Designing a nanobody against a cyclic diguanosine monophosphate-binding protein

The target is a cyclic diguanosine monophosphate-binding protein from Pseudomonadota: MPTERRHFVRVAFDAPAFLATPSALIEVEVVDLSFKGALVRIASPSALRVGMHTQLSITLAVMEVGIIMTTEVAHIDGNQVGLLCRSIDLDSMTHLRRLIELQLNDPALLDREFKALVSV

The starting nanobody, numbered sequentially along its chain, is: QVQLQESGGGLVQAGGSLRLSCAASGTSIRNYAMGWYRQAPGKERELVAGISRRGSTIYADSVKSRFTISRDNAKNTVYLQMNSLKPEDTAVYYCAATRRYSADDMYWGQGTQVTVSS

Folding the sequences together gives this model.
């Protein structure tokens, strides 16, 4: 049963997000986000390698603190990069849990909340 | 071509403060994500702080709450305010600029030395 696809949230295209490594700081587009990881879009990902340790930071426009996830590059497919979650702090977990709960219970409200966050 | 010039480094006692500046030329930083990295001798270069084109920020855990990154697009300058400095903050600090959505288009300054004495 593919329950993982039911426990993720679609992130708006313009949400501010960074992927950081020791040698690269990349503004990225987050496509999907879950407790297990994220799918991001990067037009030129050639400096990244599978297994590379990274940090994903997503800023919600109405909050001082967003979602920070320690990740590992799991796959690279064209301009899409899959990131496996290695750890996530308590505040980030709380924010992500709220977003996932909205998608499961009230997708229309989730869509409005993301539009408001992106439009700031 | 983007050129970055750091300034504001120096020697400071533990507990003290410094403000680093990174002046950009050759382009407007308005369309760039900006960041500060540091490298201590014998260690790998590490992210200190980053700031997106729209002003959102990230910080390394080791400097969170003590350091603040900011940008002034009108002055084409990025700042790093460093408070409550510790000897382990001793490093060469590098300004970096990144074009949107590219891991391959990092531009680096020459670095400025920060030394924190105990």
């Amino acid at each position: 049963m593919p329950t993982e696809r039911r426990h993720f949230v679609r992130v708006a295209f313009d949400a501010p997000a960074f992927l950081a490594t020791p040698s690269a700081l990349i503004e990225v587009e987050v496509v999907d986000l879950s407790f297990k990881g994220a799918l991001v879009r990067i037009a030129s990902p050639s400096a990244l390698r599978v297994g590379m340790h990274t940090q994903l930071s997503i800023t919600l426009a109405v909050m001082e603190v967003g979602i920070i996830m320690t990740t590992e590059v799991a796959h690279i497919d064209g301009n899409q990069v899959g990131l496996l979650c290695r750890s996530i702090d308590l505040d980030s977990m709380t924010h992500l849990r709220r977003l996932i709960e909205l998608q499961l219970n009230d997708p229309a409200l989730l869509d409005r909340e993301f539009k408001a966050l992106v439009s700031v | 071509q983007v050129q970055l010039q750091e300034s504001g480094g120096g020697l400071v006692q533990a507990g003290g403060s410094l403000r680093l500046s990174c002046a950009a030329s050759g382009t407007s930083i308005r369309n760039y994500a900006m960041g500060w990295y540091r490298q201590a001798p014998g260690k790998e270069r590490e992210l200190v702080a980053g700031i997106s084109r729209r002003g959102s920020t990230i910080y390394a855990d080791s400097v969170k709450s003590r350091f603040t990154i900011s940008r002034d697009n009108a002055k084409n300058t990025v700042y790093l305010q460093m408070n409550s400095l510790k000897p382990e903050d001793t490093a060469v600090y590098y300004c970096a600029a990144t074009r949107r959505y590219s891991a391959d288009d990092m531009y680096w300054g020459q670095g400025t030395q920060v030394t924190v004495s105990s």

Every structure here is predicted, and every effect is computed from the modelled interface rather than measured.

What does Ala33Leu/Arg100Gly, in CDR1 and CDR3, do to the starting nanobody? The modelled interface improves greatly, and this design becomes the reference on which the next changes are built and judged. The pose shifts. Leu33 keeps alanine's contact with target Phe18 and also reaches target Leu25, while Gly100 forms a backbone hydrogen bond with target Glu27 where arginine had no steady partner. Fuller hydrophobic packing and backbone pairing may both contribute.

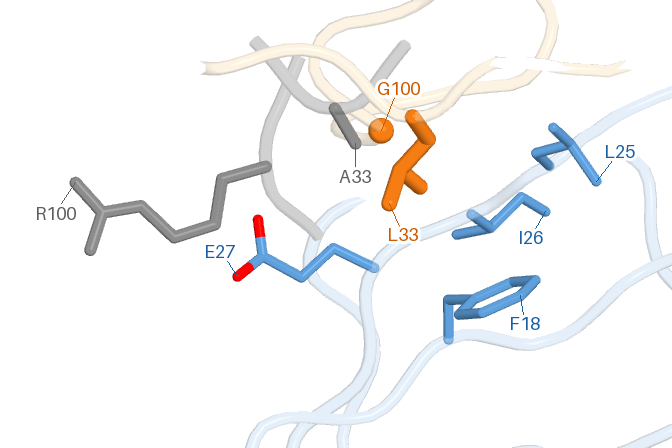
Ala33Leu/Arg100Gly is shown with old side chains gray, new ones orange, and target Phe18, Leu25, Ile26 and Glu27 blue. The close-ups each come from a single predicted structure, whose polar contacts are dashed; a bond that most other predictions lack is treated as absent in the text.

How does Arg53Leu in CDR2 fare? It is predicted to be very harmful. Arg53 forms a salt bridge with target Glu27, whereas leucine finds no lasting contact, and a bridge from binder Arg54 to target Asp14 also disappears. Losing these charge pairs with little in return probably explains the cost.

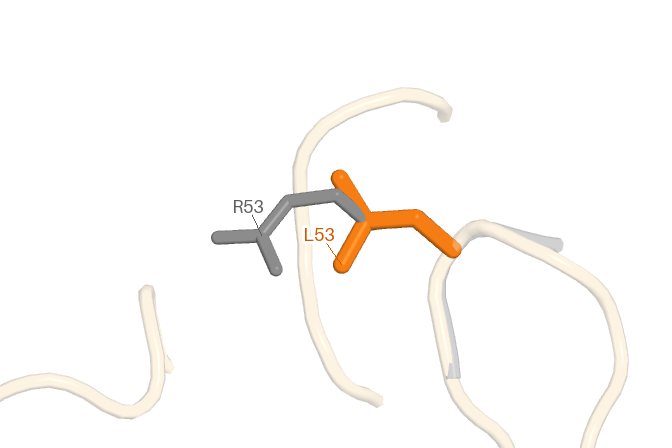
Arg53Leu is shown with the old binder laid onto the new pose.

What follows from Ser52Asn/Thr98Asn/Tyr101Gly, spanning CDR2 and CDR3? The combination is computed to be favorable and becomes the reference. Asn52 retains the contact with target Phe18 and adds a hydrogen bond to target Thr59. Asn98 bonds to the backbone of target Leu25, which threonine only rested against, and Gly101 replaces tyrosine's faint contacts with a backbone bond to target Ser44. Together these gains seem to outweigh the loss of binder Arg53's salt bridge, which appears dispensable here.

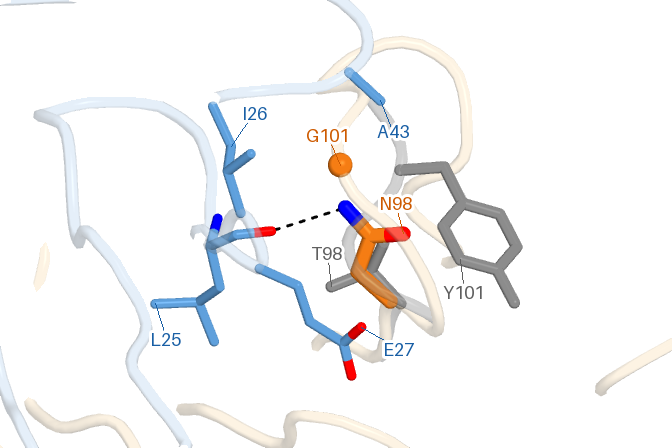
Tyr101Gly and Thr98Asn appear with target Leu25, Ile26, Glu27 and Ala43.

What is the effect of Leu33Ile/Gly50Tyr/Ser56Leu in CDR1 and CDR2? The modelled interface deteriorates sharply. In the reference, Leu33 lies against target Phe18, Leu25, Ile26 and Glu27, binder Gly50 grazes the same patch, and binder Ser56 hydrogen-bonds to target Thr59. The variant cannot be placed reliably on the target, so crowding by the much larger Tyr50 is only a conjecture.

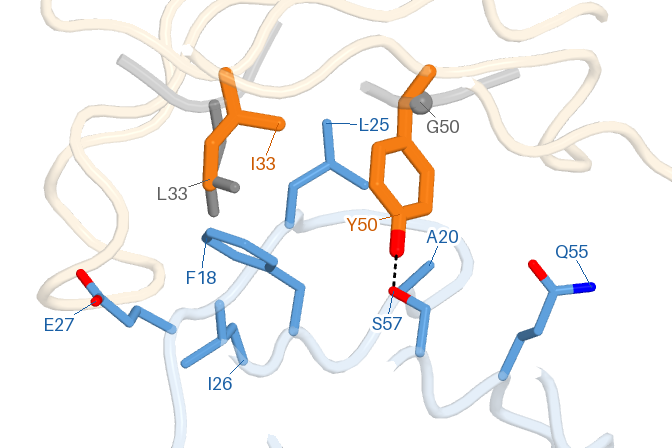
Leu33Ile and Gly50Tyr are shown with target residues including Phe18, Ala20 and Leu25.

And Asn52Phe/Arg54Leu/Ile58Thr, all in CDR2? This design is predicted to bind more weakly. Phe52 and Leu54 both reach target Pro16, but phenylalanine cannot keep asparagine's hydrogen bond to target Thr59. Thr58 bonds to target Gln55 while giving up isoleucine's contacts with target Ala20 and Ser57. These losses may outweigh the gains, even with binder Arg53's salt bridge restored.

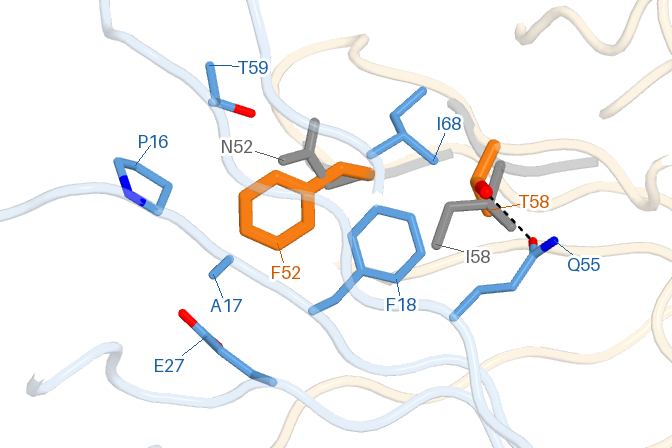
Ile58Thr and Asn52Phe appear with target residues including Pro16, Phe18, Gln55 and Thr59.

How does the design respond to Arg54Phe/Ile58Trp/Tyr59Trp in CDR2? The result is computed to be highly unfavorable. Phe54 has no stable partner, Trp58 trades target Ala20 and Gln55 for Leu25, and Trp59 lacks the backbone bond that tyrosine made to target Gln55. Binder Tyr37 and Asn52 lose contacts too, suggesting that the bulky rings disturb how the nanobody sits.

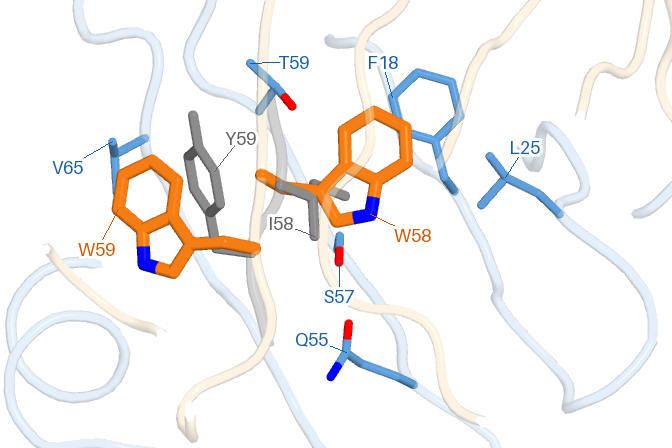
Ile58Trp and Tyr59Trp are shown near target Phe18, Leu25, Gln55 and Ser57, with the old binder laid onto the new pose.

What about Thr57Ile in CDR2? It is predicted to be neutral and is not kept. Threonine and isoleucine each only brush target Ile68, so replacing a hydroxyl with hydrocarbon probably has little to act on.

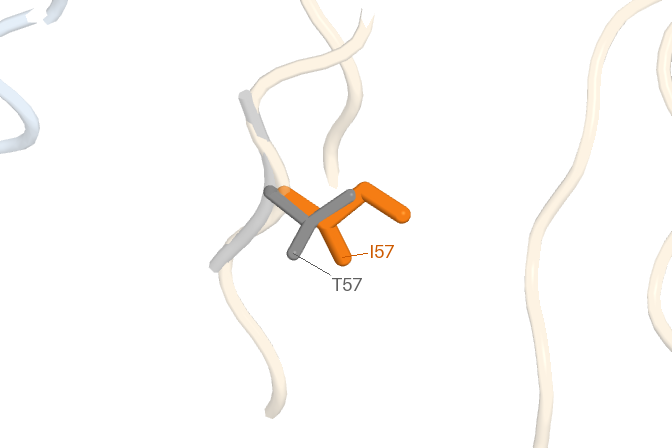
Thr57Ile is shown in close-up, with no target residue near enough to draw.

Where does Ile51Tyr/Gly55Glu/Ile58Tyr, again in CDR2, lead? It is predicted to be deleterious. Positions 51 and 55 go from marginal contact to nothing steady. Tyr58 hydrogen-bonds to target Gln55 and reaches Ile68 but leaves Ala20, while binder Tyr37 loses its packing against target Ser23 and Ala24. A larger residue at 58 may unsettle its surroundings, although the three changes cannot be separated.

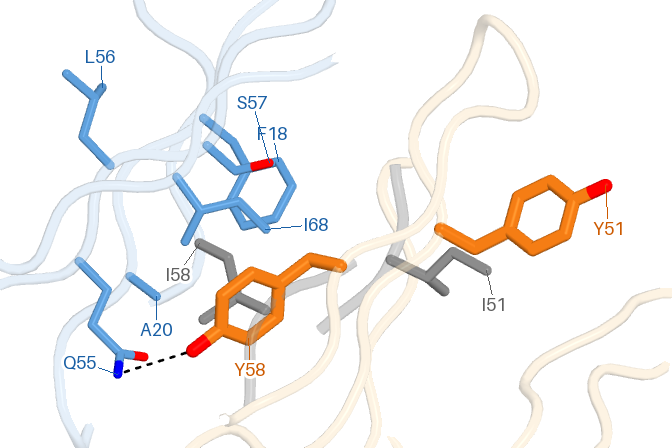
Ile58Tyr and Ile51Tyr appear with target residues including Phe18, Ala20, Gln55 and Ile68.

What happens with Ser56Tyr alone in CDR2? The modelled interface holds about level, and the reference stays. Serine's hydrogen bond to target Thr59 gives way to packing against target Thr59, Val65 and Gly66, and binder Ile58 loses touch with target Gln55. The gains and losses appear to cancel.

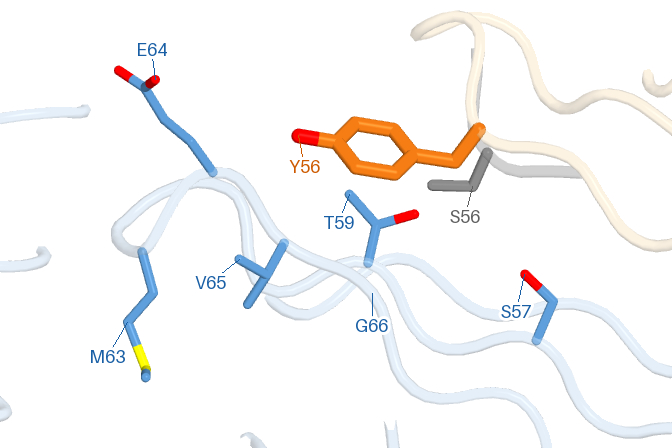
Ser56Tyr is shown with target residues including Thr59, Val65 and Gly66.

How does Arg54Ser in CDR2 compare? It is predicted to be harmless, but offers no gain and is set aside. In the reference, arginine only skims target Thr59, Val62 and Met63, and serine skims just Thr59. The long, charged side chain seems to contribute little in this pose.

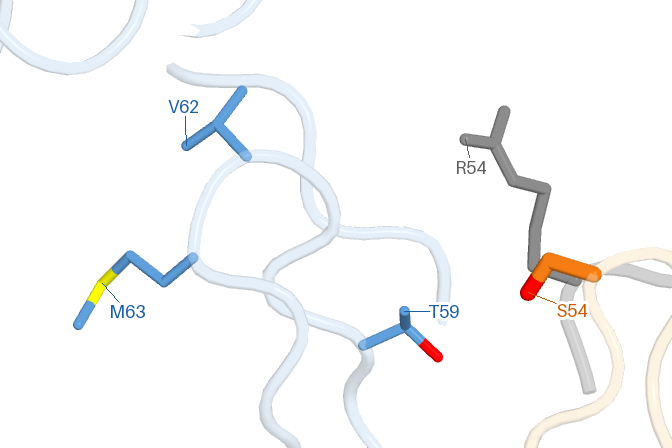
Arg54Ser appears with target Thr59, Val62 and Met63.

What comes of Leu33Phe/Ile58Val/Ser102Trp, one change in each CDR? The design is predicted to bind much more weakly. It alters Leu33 and Ile58, which both cover target Phe18, and puts a large ring where Ser102 lightly meets target Ile26 and Ser44. No dependable pose emerges, so new contacts cannot explain the result.

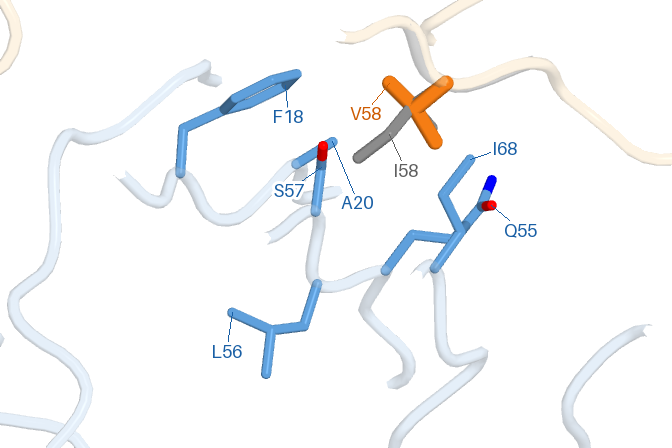
Ile58Val is shown near target Phe18, Ala20, Gln55 and Ser57, with the variant laid onto the earlier design's pose.

What does Ser56Asn in CDR2 bring? It is predicted to be neutral, and the reference keeps its serine. Asparagine preserves the hydrogen bond to target Thr59 and also rests against that residue. One polar side chain seems to stand in for the other, with the extra contact adding little.

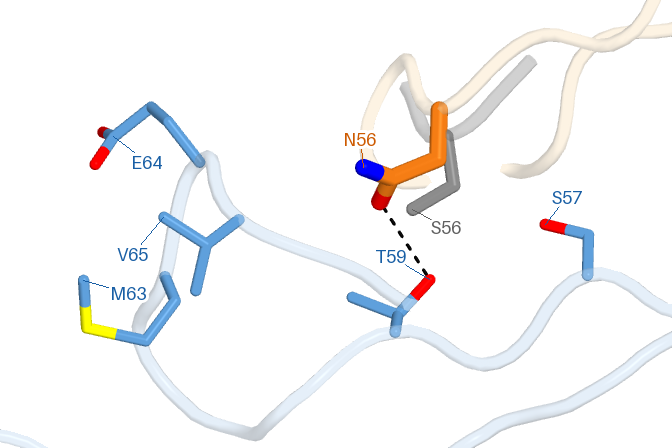
Ser56Asn appears with target residues including Ser57, Thr59 and Val65.

What if the CDR1 and CDR2 changes are Leu33Phe/Ser56Asp? The pair is computed to be strongly unfavorable. Phe33 keeps target Phe18 and Glu27 but loses Leu25 and Ile26, and Asp56 lacks serine's bond to target Thr59. The hydrogen bonds made by binder Asn52 and Gly100 also vanish, although Arg53 regains its salt bridge. The rigid ring may fit less well than leucine, though the new charge could share responsibility.

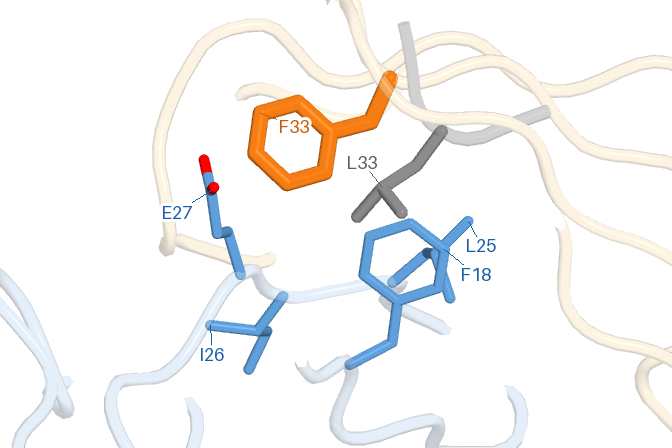
Leu33Phe is shown with target Phe18, Leu25, Ile26 and Glu27.

How does Ser56Asn/Gly101Lys/Ala103Thr, in CDR2 and CDR3, turn out? The modelled interface deteriorates. Thr103 engages far more than alanine did, lying against target Ile26, Pro45, Ala47 and Leu48 and bonding to the target's loop backbone. However, Lys101 pairs with target Ala43 instead of Ser44, Asn56 moves from target Thr59 to Pro16 and Phe18, and binder Asn52 loses its bond to Thr59 as well. Binder Tyr37 also gives up some packing. Since Ser56Asn alone is predicted to be neutral, the CDR3 changes are probably involved, gaining local contacts at the expense of those elsewhere.

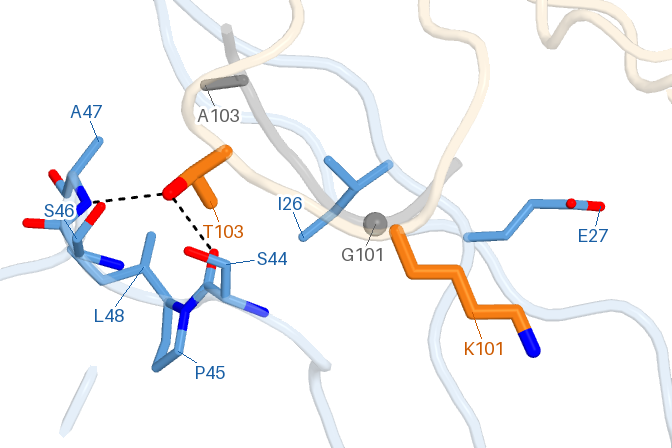
Ala103Thr and Gly101Lys appear with target residues including Ile26, Ser44, Pro45 and Ala47.

What results from Leu33Thr/Met34Val in CDR1? The pair is predicted to be severely deleterious. Of leucine's partners, the smaller, polar Thr33 retains only target Leu25, while position 34 hardly meets the target before or after. Binder Tyr37, Asn52 and Tyr59 lose hydrogen bonds, and new ones from binder Asp104 to target Ser44 and Ser46 do not compensate. Thinner hydrophobic packing at 33 is a likely cause, though Val34 could alter the nanobody's own core.

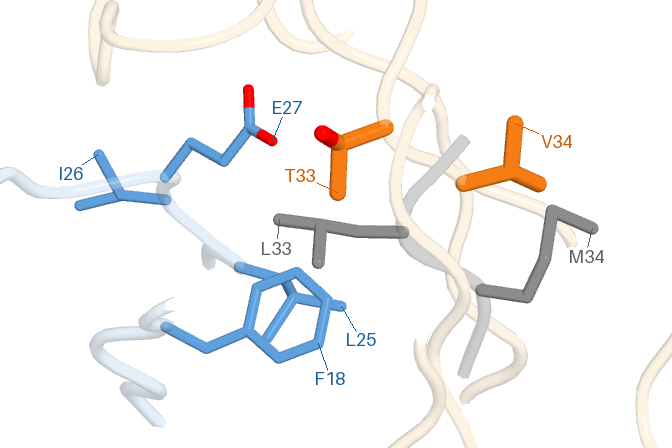
Leu33Thr/Met34Val is shown with target Phe18, Leu25, Ile26 and Glu27.

And Arg54Gly/Gly55Lys/Asn98Glu, across CDR2 and CDR3? This design is predicted to bind far more weakly. Positions 54 and 55 contribute little contact in either version, but Glu98 loses asparagine's hydrogen bond to the backbone of target Leu25. Binder Gly100 no longer pairs with target Glu27, and binder Tyr37 shifts its bonding from target Thr21 and Ala24 to Leu25. A charged glutamate side chain cannot donate a hydrogen bond as asparagine can, which may explain part of the loss; moving a glycine within CDR2 could matter too.

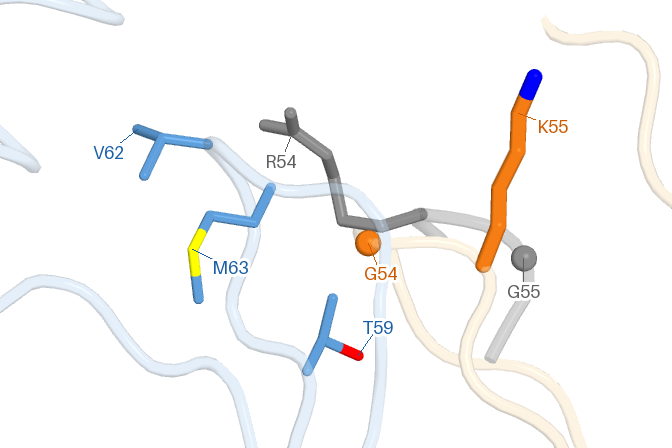
Arg54Gly and Gly55Lys appear with target Thr59, Val62 and Met63.

How does Arg54Tyr in CDR2 fare? It is predicted to be beneficial and becomes the reference. In place of arginine's glancing contacts with target Thr59, Val62 and Met63, tyrosine settles against target Pro16, while binder Met106 loses its contact with target Leu25. Aromatic rings often stack well on proline, which probably accounts for the gain, since simply removing arginine with Arg54Ser makes little difference. Leu54 also reaches Pro16 and Phe54 does not, but both come with other changes that obscure their own effects.

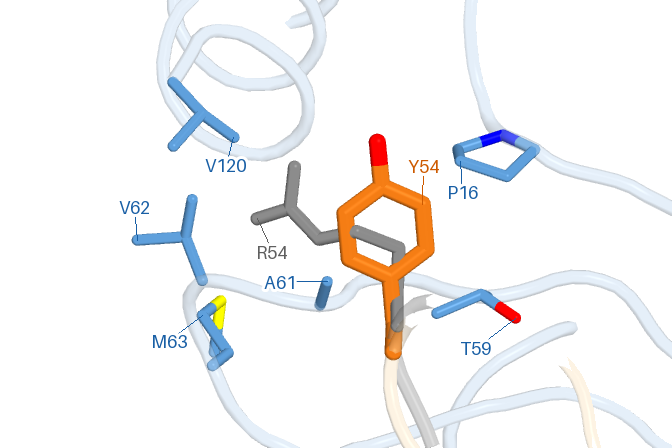
Arg54Tyr is shown with target residues including Pro16, Thr59, Val62 and Met63.

The best design overall carries Ala33Leu/Ser52Asn/Arg54Tyr/Thr98Asn/Arg100Gly/Tyr101Gly. Its interface is modelled with confidence, and it is predicted to bind much more tightly than the starting nanobody.

Its sequence is: QVQLQESGGGLVQAGGSLRLSCAASGTSIRNYLMGWYRQAPGKERELVAGINRYGSTIYADSVKSRFTISRDNAKNTVYLQMNSLKPEDTAVYYCAANRGGSADDMYWGQGTQVTVSS

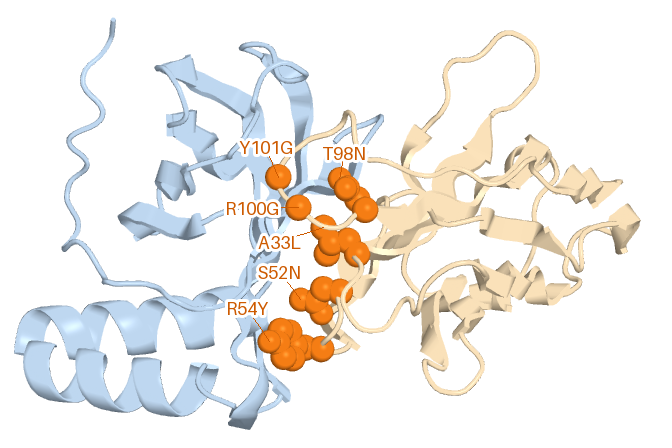
The whole final complex is shown with the target pale blue, the binder pale orange, and the side chains that differ from the start as orange spheres.

Against this target, the predictions favor medium-sized aliphatic side chains over the exposed strands around target Phe18. Binder Leu33 covers target Phe18 and the stretch from Leu25 to Glu27, while binder Ile58 meets target Phe18, Ala20, Gln55 and Ile68. A tyrosine at binder position 54 extends this packing to target Pro16 and is the one gain traced to a single change.

Around that patch, the predictions favor well-placed hydrogen bonds. Framework Tyr37 bonds to the backbone of target Thr21 and Ala24, binder Asn52 and Ser56 to target Thr59, and binder Tyr59 makes a backbone bond with target Gln55. In CDR3, asparagine at 98 and glycines at 100 and 101 engage the backbone of target Leu25, Glu27 and Ser44. There is some freedom at binder position 56, which accepts asparagine or tyrosine, and at 57, which accepts isoleucine.

The predictions argue against aromatic or small polar replacements at binder positions 33 and 58, bulk at 50, and charge at 98 or 101, though all of these warnings come from combined changes. Arg53 is best retained, since leucine there is computed to be very costly in a design where its salt bridge is present. Added contacts in one loop are not favored when they come at the cost of the packing and hydrogen bonds across the rest of the interface.